Mutating an antibody Fv against a RusA family endodeoxyribonuclease

A tyrosine on a loop of the target lay among side chains from both antibody chains, making it the most distinctive residue of the site. The target was a RusA family crossover junction endodeoxyribonuclease from Bacteroidota, possibly a single domain of it. All structures and binding effects described here were predicted by computation, and none was measured in a laboratory.

Target sequence: MLTETIYGVIPSKSNSYTVGRVNGHPCIVKSNEMKRYERSFIKQCTIYKNRNISTPFRLIVDVYYPDSTHDLDNSLKGLLDNLQYCGAISNDNLCVEIVARRHYDRYEPRVQFCIEELNEQKQLFY

Starting Fv: VH: QVQLVESGPGLVQPSQSLSITCTVSGFSLDYHSVHWVRQSPGKGLEWLGVINFEGGTEYNAAFISRLSITKDNSKSQVFFKMNSLQPNDTAVYYCDRMGFGPDKETYWGQGTLVTVSA VL: DVLMTQSPLSLPVSLGDQASISCRSSQTVLDPDGTYYLEWYLQKPGQSPKLLIYKASNRAYGVPDRFSGSGSGTDFTLKISRVEAEDLGVYYCFQPLYEPLTFGGGTKLEIK

Backbone model:
């Protein structure tokens, strides 16, 4: 199972969206911080990009924050959104398990992850 | 394929400034911090400072009054400048990339010798 | 500043000997995730330092299993179970947790 590394500080849930305008109407849109991270993510992602995983899957992730002001759970939504954006997964609702750990690295903040597809269990008997 | 290469003047006169360029390849300065360390026979290895991936700097307090680290991400270069050199600043100067964690990778340049004439 | 004190300063050995190098920090190097940020480097003559051990006990990629790191609190040890000629040089402990980042004074492993 291969591990992908994406350098940079993953935006929090609260910093990923803002109020904008589409055709003159207010709506929720991606923040500039999230747009920048997405462009970087797709450039760095090579192993899982365009895999279009359409089976139930487990996400195993280690997040390296530059300081203690970041909450792990606030970053997980952003990661799944980017996995869908870069074509690694077809839909985040297929994620049946997340195994996540928080780390600190002041000098090289990053996300490391692998995606384990869960095989359908062959049912032989009832 | 990650490489860091220091380029410096070799010889510096007392009280003059030292400028060293660290040229990096195999990684982007947009996402990695670069540290500066020197090594002298009398003082061993000394951490001098860092320029982080966002361009912020932190300096060893012993050097902060005379040290400046800058970079140009588009040229893959980090610039080290230290003022008011004295003979005891004679050392090998390194730039390096450090990470902390289970996947730790640490890369050092070959170093450049800087001699401050007595 | 976190002072890193190594002993011995010089360690003469015969090839095949076991070797043990000590490092003491002036304060703990434990970070909030519960791990000790203590590293060991080897510098061979004419070379830059190369990482051997990170987080007190983990070998870096390509480091032979004859190298082992241990310790906790402020006391840390590097052991070499059977010294080979390629192991000769100066060993440094290093703490990357608190700025300024600080190195030990070095231990020279040399043939007696």
């Amino acid at each position: 199972m291969l591990t992908e590394t994406i350098y940079g500080v993953i935006p929090s849930k609260s910093n990923s969206y803002t109020v904008g305008r589409v055709n003159g109407h207010p709506c929720i849109v991606k923040s500039n911080e999230m747009k920048r991270y997405e462009r970087s993510f797709i450039k760095q992602c090579t192993i899982y990009k365009n895999r279009n995983i359409s089976t139930p899957f487990r996400l195993i992730v280690d997040v390296y924050y530059p300081d203690s002001t970041h909450d792990l759970d606030n970053s997980l939504k952003g990661l799944l959104d980017n996995l869908q954006y870069c074509g690694a997964i077809s839909n985040d609702n297929l994620c049946v398990e997340i195994v996540a750990r928080r780390h600190y690295d002041r000098y090289e903040p990053r996300v490391q992850f692998c995606i384990e597809e869960l095989n359908e269990q062959k049912q032989l008997f009832y | 394929q990650v490489q860091l290469v220091e380029s410096g003047p070799g010889l510096v006169q007392p009280s003059q400034s030292l400028s060293i360029t660290c040229t990096v390849s195999g990684f982007s300065l947009d996402y990695h911090s670069v540290h500066w360390v020197r090594q002298s026979p009398g003082k061993g290895l000394e951490w001098l400072g860092v320029i982080n991936f966002e361009g912020g700097t932190e300096y060893n307090a012993a050097f902060i009054s005379r040290l400046s680290i800058t970079k140009d991400n588009s040229k893959s270069q980090v610039f080290f400048k230290m003022n008011s050199l004295q003979p005891n600043d004679t050392a090998v100067y390194y730039c390096d990339r450090m990470g902390f964690g289970p996947d730790k990778e640490t890369y050092w340049g070959q170093g450049t010798l800087v001699t401050v004439s007595a | 500043d976190v002072l890193m004190t190594q002993s011995p300063l010089s360690l003469p050995v015969s090839l095949g000997d076991q070797a043990s190098i000590s490092c003491r920090s002036s304060q703990t190097v434990l970070d909030p995730d519960g791990t000790y940020y203590l590293e060991w480097y080897l510098q061979k003559p004419g070379q830059s330092p190369k990482l051997l051990i990170y987080k007190a006990s983990n070998r870096a990629y390509g480091v032979p299993d004859r190298f082992s790191g241990s310790g906790s609190g402020t006391d840390f040890t590097l052991k070499i179970s059977r010294v080979e000629a390629e192991d000769l040089g100066v060993y440094y402990c290093f703490q990357p947790l608190y700025e300024p980042l600080t190195f030990g004074g070095g231990t020279k492993l040399e043939i007696k």

Residues are numbered sequentially along each chain, without an antibody numbering scheme. That tyrosine, target Y107, touched heavy-chain S33, H35, V50 and F100 and light-chain E99 and L101. Its neighbor E108 formed a salt bridge with heavy-chain R97. Each candidate was built on the current lead, initially the starting Fv, and compared with it.

The first candidate, with heavy-chain Y31L and light-chain L97F, was predicted to bind far less avidly than the current lead. Heavy-chain Y31 had packed against target Y7 and Q44 and hydrogen-bonded to S40, while light-chain L97 had only grazed target R106. The mutant could not be placed reliably on the target, so its contacts were unknown. Losing the broad aromatic face at position 31 was one plausible cause.

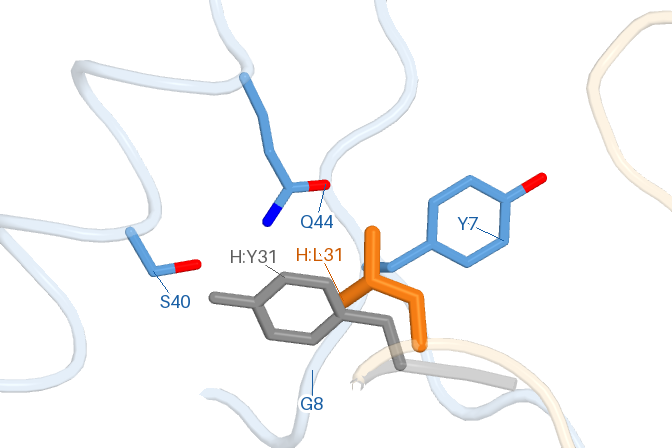
Heavy-chain Y31L near target Y7, S40 and Q44, laid onto the earlier pose, with the old side chain gray, the new one orange and target residues blue. Only one of the repeated predictions is pictured each time, with dashes for its possible hydrogen bonds; the text counts only contacts that most of the models share.

Heavy-chain S33T with light-chain P32F was computed to be highly unfavorable for binding. Heavy-chain S33 had rested against target Y107 and hydrogen-bonded to its backbone, and light-chain P32 had brushed target Y104. No trustworthy binding mode emerged. Threonine keeps the hydroxyl but adds a methyl group, which may have crowded Y107, though replacing the rigid proline could equally have disturbed CDR-L1.

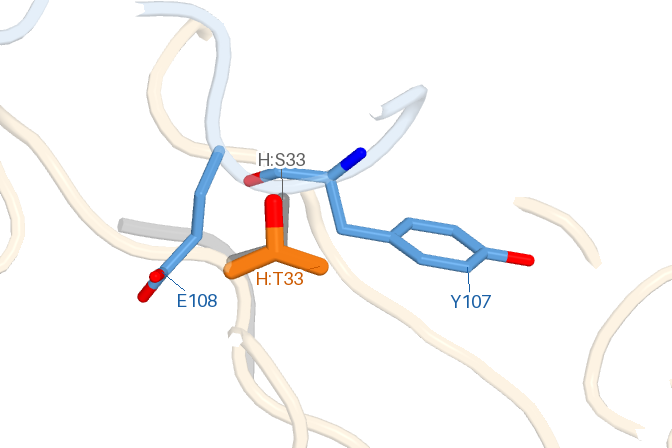
Heavy-chain S33T near target Y107 and E108, laid onto the earlier pose.

Once heavy-chain G101D and light-chain D33F were in the sequence, predicted affinity was higher. In CDR-H3, the glycine had scarcely reached target Y64 and R110, whereas the aspartate formed a salt bridge with R110. In CDR-L1, an aspartate at the edge of target H103 became a phenylalanine packed against S68, R102, H103 and Y104. Light-chain L97 also settled against target Y104. Both the charge pair and the added packing probably helped, and this candidate became the current lead.

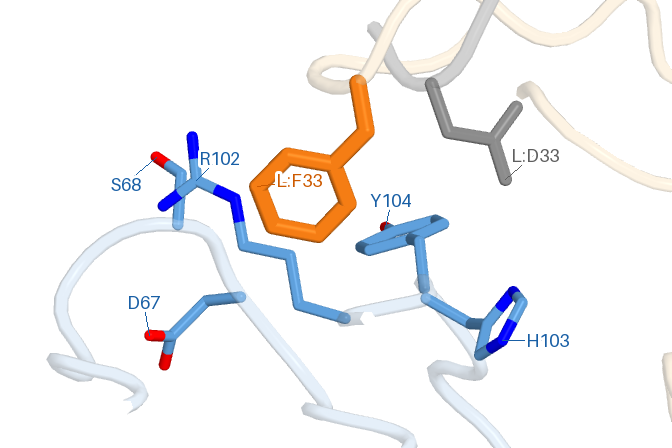
Light-chain D33F beside target S68, R102, H103 and Y104.

The binder with heavy-chain G99H and light-chain F33L underperformed the current lead in the predictions. The leucine retained only target R102 from the patch that phenylalanine had covered. The histidine found no stable partner, where glycine had lain lightly against target D105 and E108. Heavy-chain K104 gained a hydrogen bond to target Y7, but heavy-chain F100 lost its backbone hydrogen bonds to target D105 and R110, suggesting that CDR-H3 had shifted.

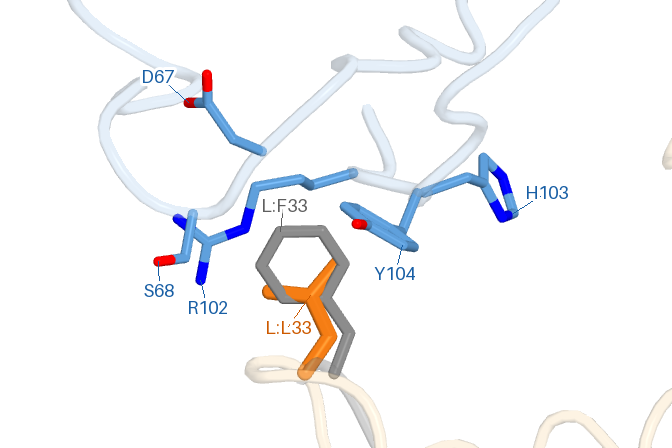
Light-chain F33L with target S68, R102, H103 and Y104.

For the variant with light-chain Y37F and L97V, modelled affinity was about the same as that of the current lead. Removing the hydroxyl at position 37 exchanged a hydrogen bond to the backbone of target Y104 for packing against that residue. The shorter valine only skimmed target Y104 and R106. The hydrogen bond seemed dispensable, although the mutations might have offset each other. Neither was kept.

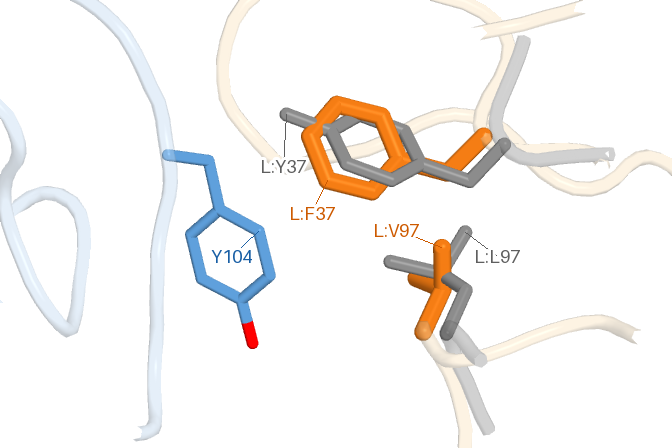
Light-chain Y37F and L97V around target Y104.

The mutant with heavy-chain G99K and light-chain F33Y was expected to bind less avidly than the current lead. The lysine hydrogen-bonded to target Y7 and packed against E108, while the tyrosine kept target R102, H103 and Y104 but lost S68. Light-chain D31 lost its packing on target Y104, and the backbone of heavy-chain F100 again let go of target R110. A side chain at heavy-chain position 99 may have cost more in loop geometry than its contacts repaid.

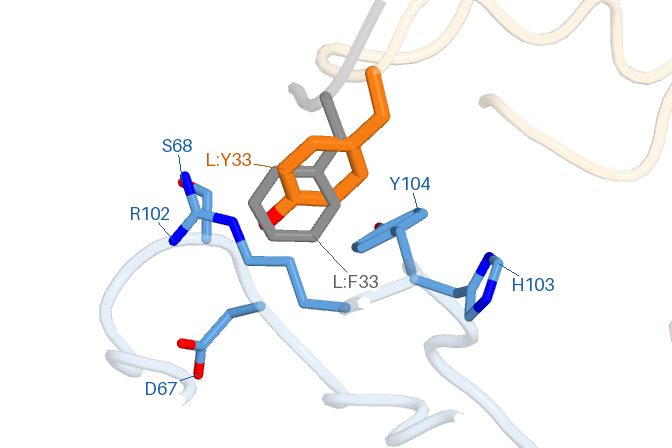
Light-chain F33Y among target S68, R102, H103 and Y104.

Heavy-chain H32S with S33L was predicted to be very unfavorable for binding. H32 had packed against target Y7 and E108 and hydrogen-bonded to E108, next to the bond from S33 to the target Y107 backbone. The mutant had no dependable pose. Serine was probably too short to replace the histidine, and leucine, like threonine before it, put extra bulk beside Y107.

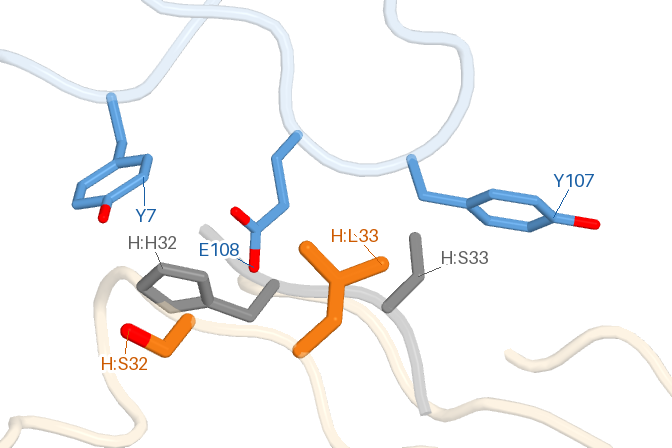
Heavy-chain H32S and S33L near target Y7, Y107 and E108.

With heavy-chain R97K and D101L in place, computed affinity was lower. The lysine made no lasting contact where arginine had paired with target E108, and the leucine packed against target P109 instead of pairing with R110. The whole Fv adopted a different pose. Lysine preserved the charge but lacked the reach and broad hydrogen-bonding head of arginine, which may have mattered here.

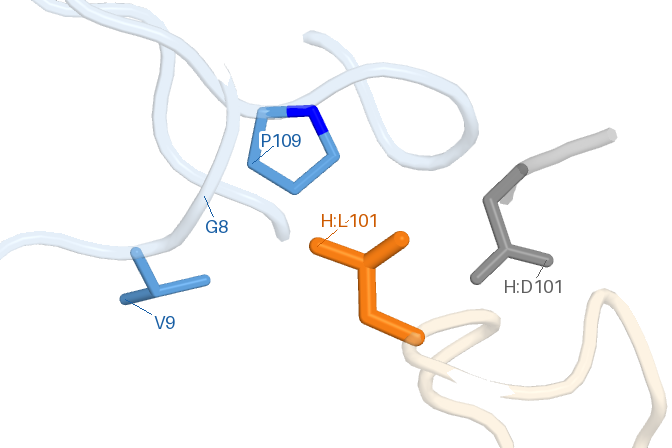
Heavy-chain D101L near target G8, V9 and P109, with the old binder laid onto the new pose.

The binder with light-chain D31Q and Y37R fell short of the current lead in predicted binding. D31 had packed against target Y104 and Y37 had bonded to its backbone, but both replacements made only glancing contact with it. Light-chain F33 also lost target S68 and H103, and light-chain L97 lost Y104. Long, flexible polar side chains apparently supported this patch poorly.

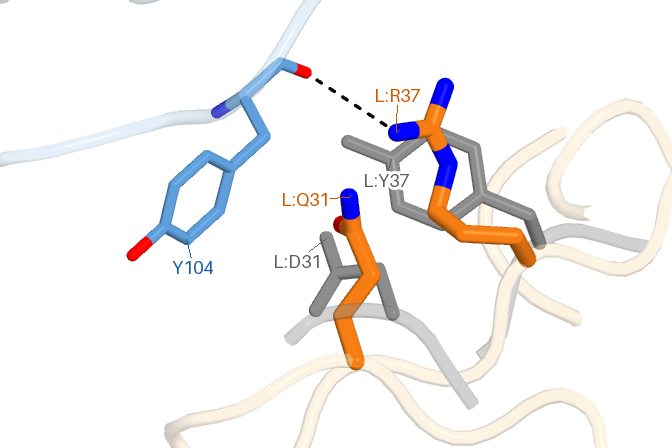
Light-chain D31Q and Y37R around target Y104.

The variant with heavy-chain Y31R and light-chain E99K had a far lower predicted affinity than the current lead. Heavy-chain Y31 had packed against target Y7 and Q44, and light-chain E99 had formed a salt bridge with target R106 and a hydrogen bond to Y107. The complex could not be modelled with confidence. Repulsion between the new lysine and R106 was a possible cause, as was the renewed loss of the aromatic ring.

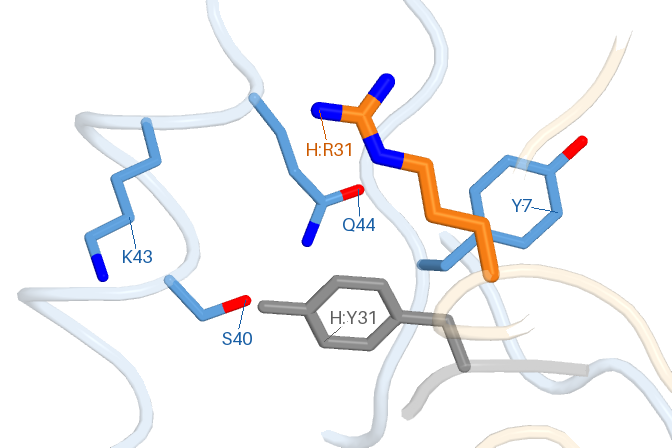
Heavy-chain Y31R near target Y7, S40, K43 and Q44.

The heavy-chain N52Y and F53Y mutant was predicted to bind more avidly than the current lead. In CDR-H2, N52 had made no consistent contact, but the tyrosine reached target R106 and Y107. Position 53 packed against target P109 with either ring, and heavy-chain S33 gained a backbone-to-backbone hydrogen bond with target Y107. The new packing pointed to N52Y as the likelier contributor, although it was not tested alone. Both mutations entered the current lead.

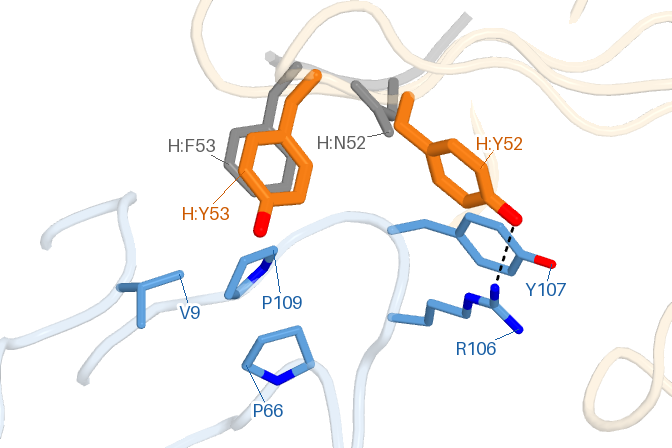
Heavy-chain N52Y and F53Y beside target R106, Y107 and P109.

Heavy-chain F100W with P102R was roughly neutral for modelled binding. Tryptophan kept the backbone hydrogen bonds to target D105 and R110, which need no particular side chain, but lost the packing on D105. Arginine formed a salt bridge with target D62, where proline had only brushed R110 and Q112. Gain and loss may have cancelled, and the current lead stayed unchanged.

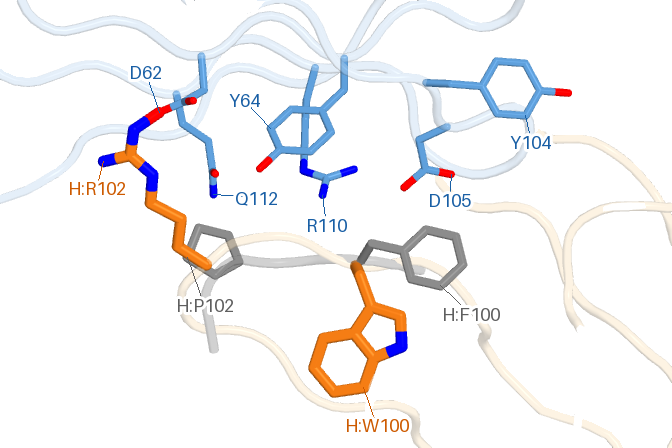
Heavy-chain F100W and P102R with target D62, D105, R110 and Q112.

Once heavy-chain Y31F and light-chain Y37L were introduced, expected affinity rose. The phenylalanine gave up the hydrogen bond to target S40 but still packed against Y7 and Q44. The leucine traded a backbone hydrogen bond to target Y104 for packing against it. Nearby, light-chain F33 extended to target Y65, and light-chain K55 gained a hydrogen bond to target H103, perhaps because the smaller residue let the light chain sit closer. Neither hydroxyl appeared necessary, and this candidate became the current lead.

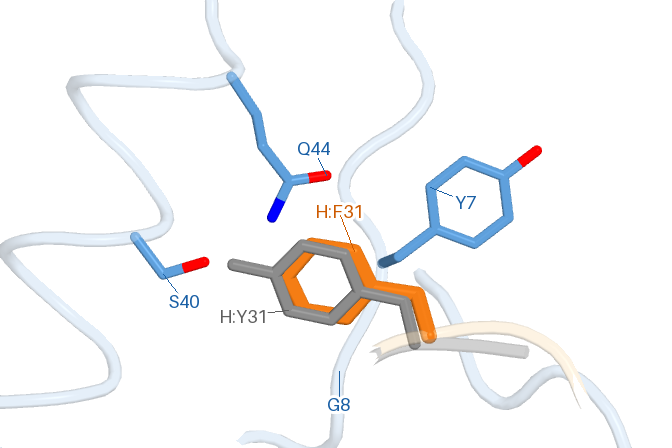
Heavy-chain Y31F beside target Y7, S40 and Q44.

The binder with light-chain F33Q and K55Q was computed to underperform the current lead. Glutamine at position 33 touched only target H103, where the ring had spanned Y65, S68, R102, H103 and Y104. Glutamine at position 55 lost the hydrogen bond to target H103 and found no substitute. These losses from one patch probably explained the decline.

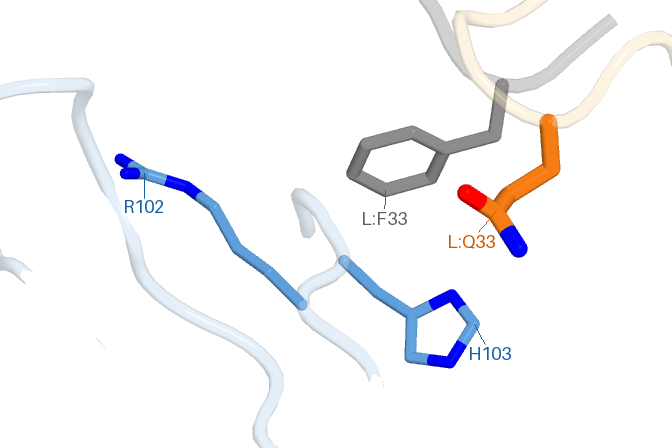
Light-chain F33Q near target R102 and H103, with the old binder laid onto the new pose.

For the heavy-chain Y52H and G99E variant, predicted affinity was lower than that of the current lead. The smaller histidine kept target Y107 but lost R106. The glutamate, replacing a glycine that had hardly touched the target, bonded to Y7 and paired with R110, yet pressed its negative charge against target E108. Light-chain E99 regained a salt bridge with target R106. Repulsion, lost packing or the removal of glycine may have outweighed these gains.

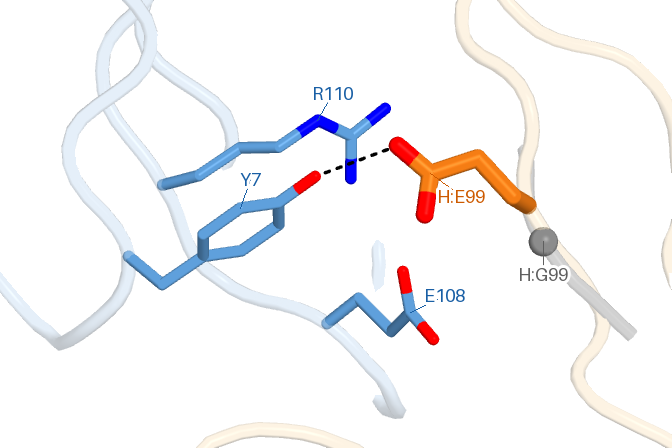
Heavy-chain G99E among target Y7, E108 and R110.

The mutant with heavy-chain D101Y and light-chain P32Y was expected to bind far less avidly than the current lead. In that lead, heavy-chain D101 only grazed target R110 and Q112, and the tyrosine replacing it made backbone hydrogen bonds to Y64 and R110. Light-chain P32 had packed against target S68 and Y104, but its replacement held no contact, and light-chain F33 lost S68 too. Proline may have shaped CDR-L1, although the contacts did not fully explain so large a drop.

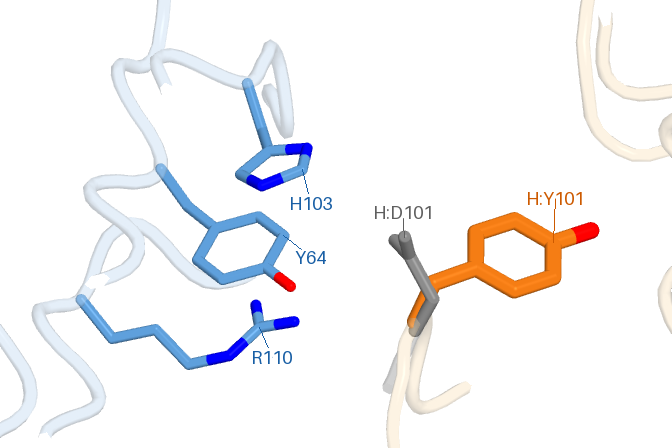
Heavy-chain D101Y near target Y64, H103 and R110.

The best design carried heavy-chain Y31F, N52Y, F53Y and G101D with light-chain D33F and Y37L. It was predicted to bind far better than the starting Fv, with moderate confidence in the modelled interface.

Final Fv: VH: QVQLVESGPGLVQPSQSLSITCTVSGFSLDFHSVHWVRQSPGKGLEWLGVIYYEGGTEYNAAFISRLSITKDNSKSQVFFKMNSLQPNDTAVYYCDRMGFDPDKETYWGQGTLVTVSA VL: DVLMTQSPLSLPVSLGDQASISCRSSQTVLDPFGTYLLEWYLQKPGQSPKLLIYKASNRAYGVPDRFSGSGSGTDFTLKISRVEAEDLGVYYCFQPLYEPLTFGGGTKLEIK

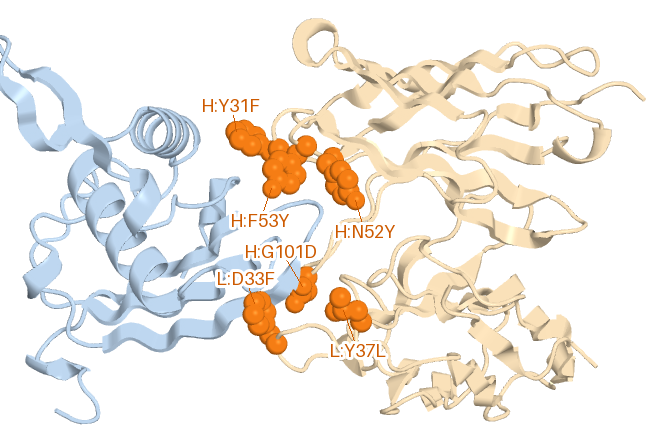
The final complex, with the target pale blue, the binder pale orange and the side chains that differ from the start shown as orange spheres.

Because mutations always came in pairs, the preferences at single positions remained inferences. Around target Y107, the predictions favored a small serine at heavy-chain 33 and a tyrosine at heavy-chain 52, supported by heavy-chain H35 and V50 and light-chain E99 and L101. They favored heavy-chain H32 and R97 facing target E108, and aromatic rings at heavy-chain 31, against Y7 and Q44, and at heavy-chain 53, against P109. The target strand from R102 to Y104 suited mostly nonpolar packing from light-chain P32, F33, L37 and L97, with light-chain K55 bonding to H103. Aspartate fared best at heavy-chain 101, though its salt bridge did not persist.

The predictions argued against enlarging heavy-chain S33, giving heavy-chain G99 a side chain, or removing the ring at heavy-chain 31. In the light chain, they disfavored aromatic replacements for P32, smaller or more polar replacements for F33, and positive charges at positions 37 and 99. Overall, they favored broad packing around target Y104 and Y107, with the loop-shaping glycine and proline left in place.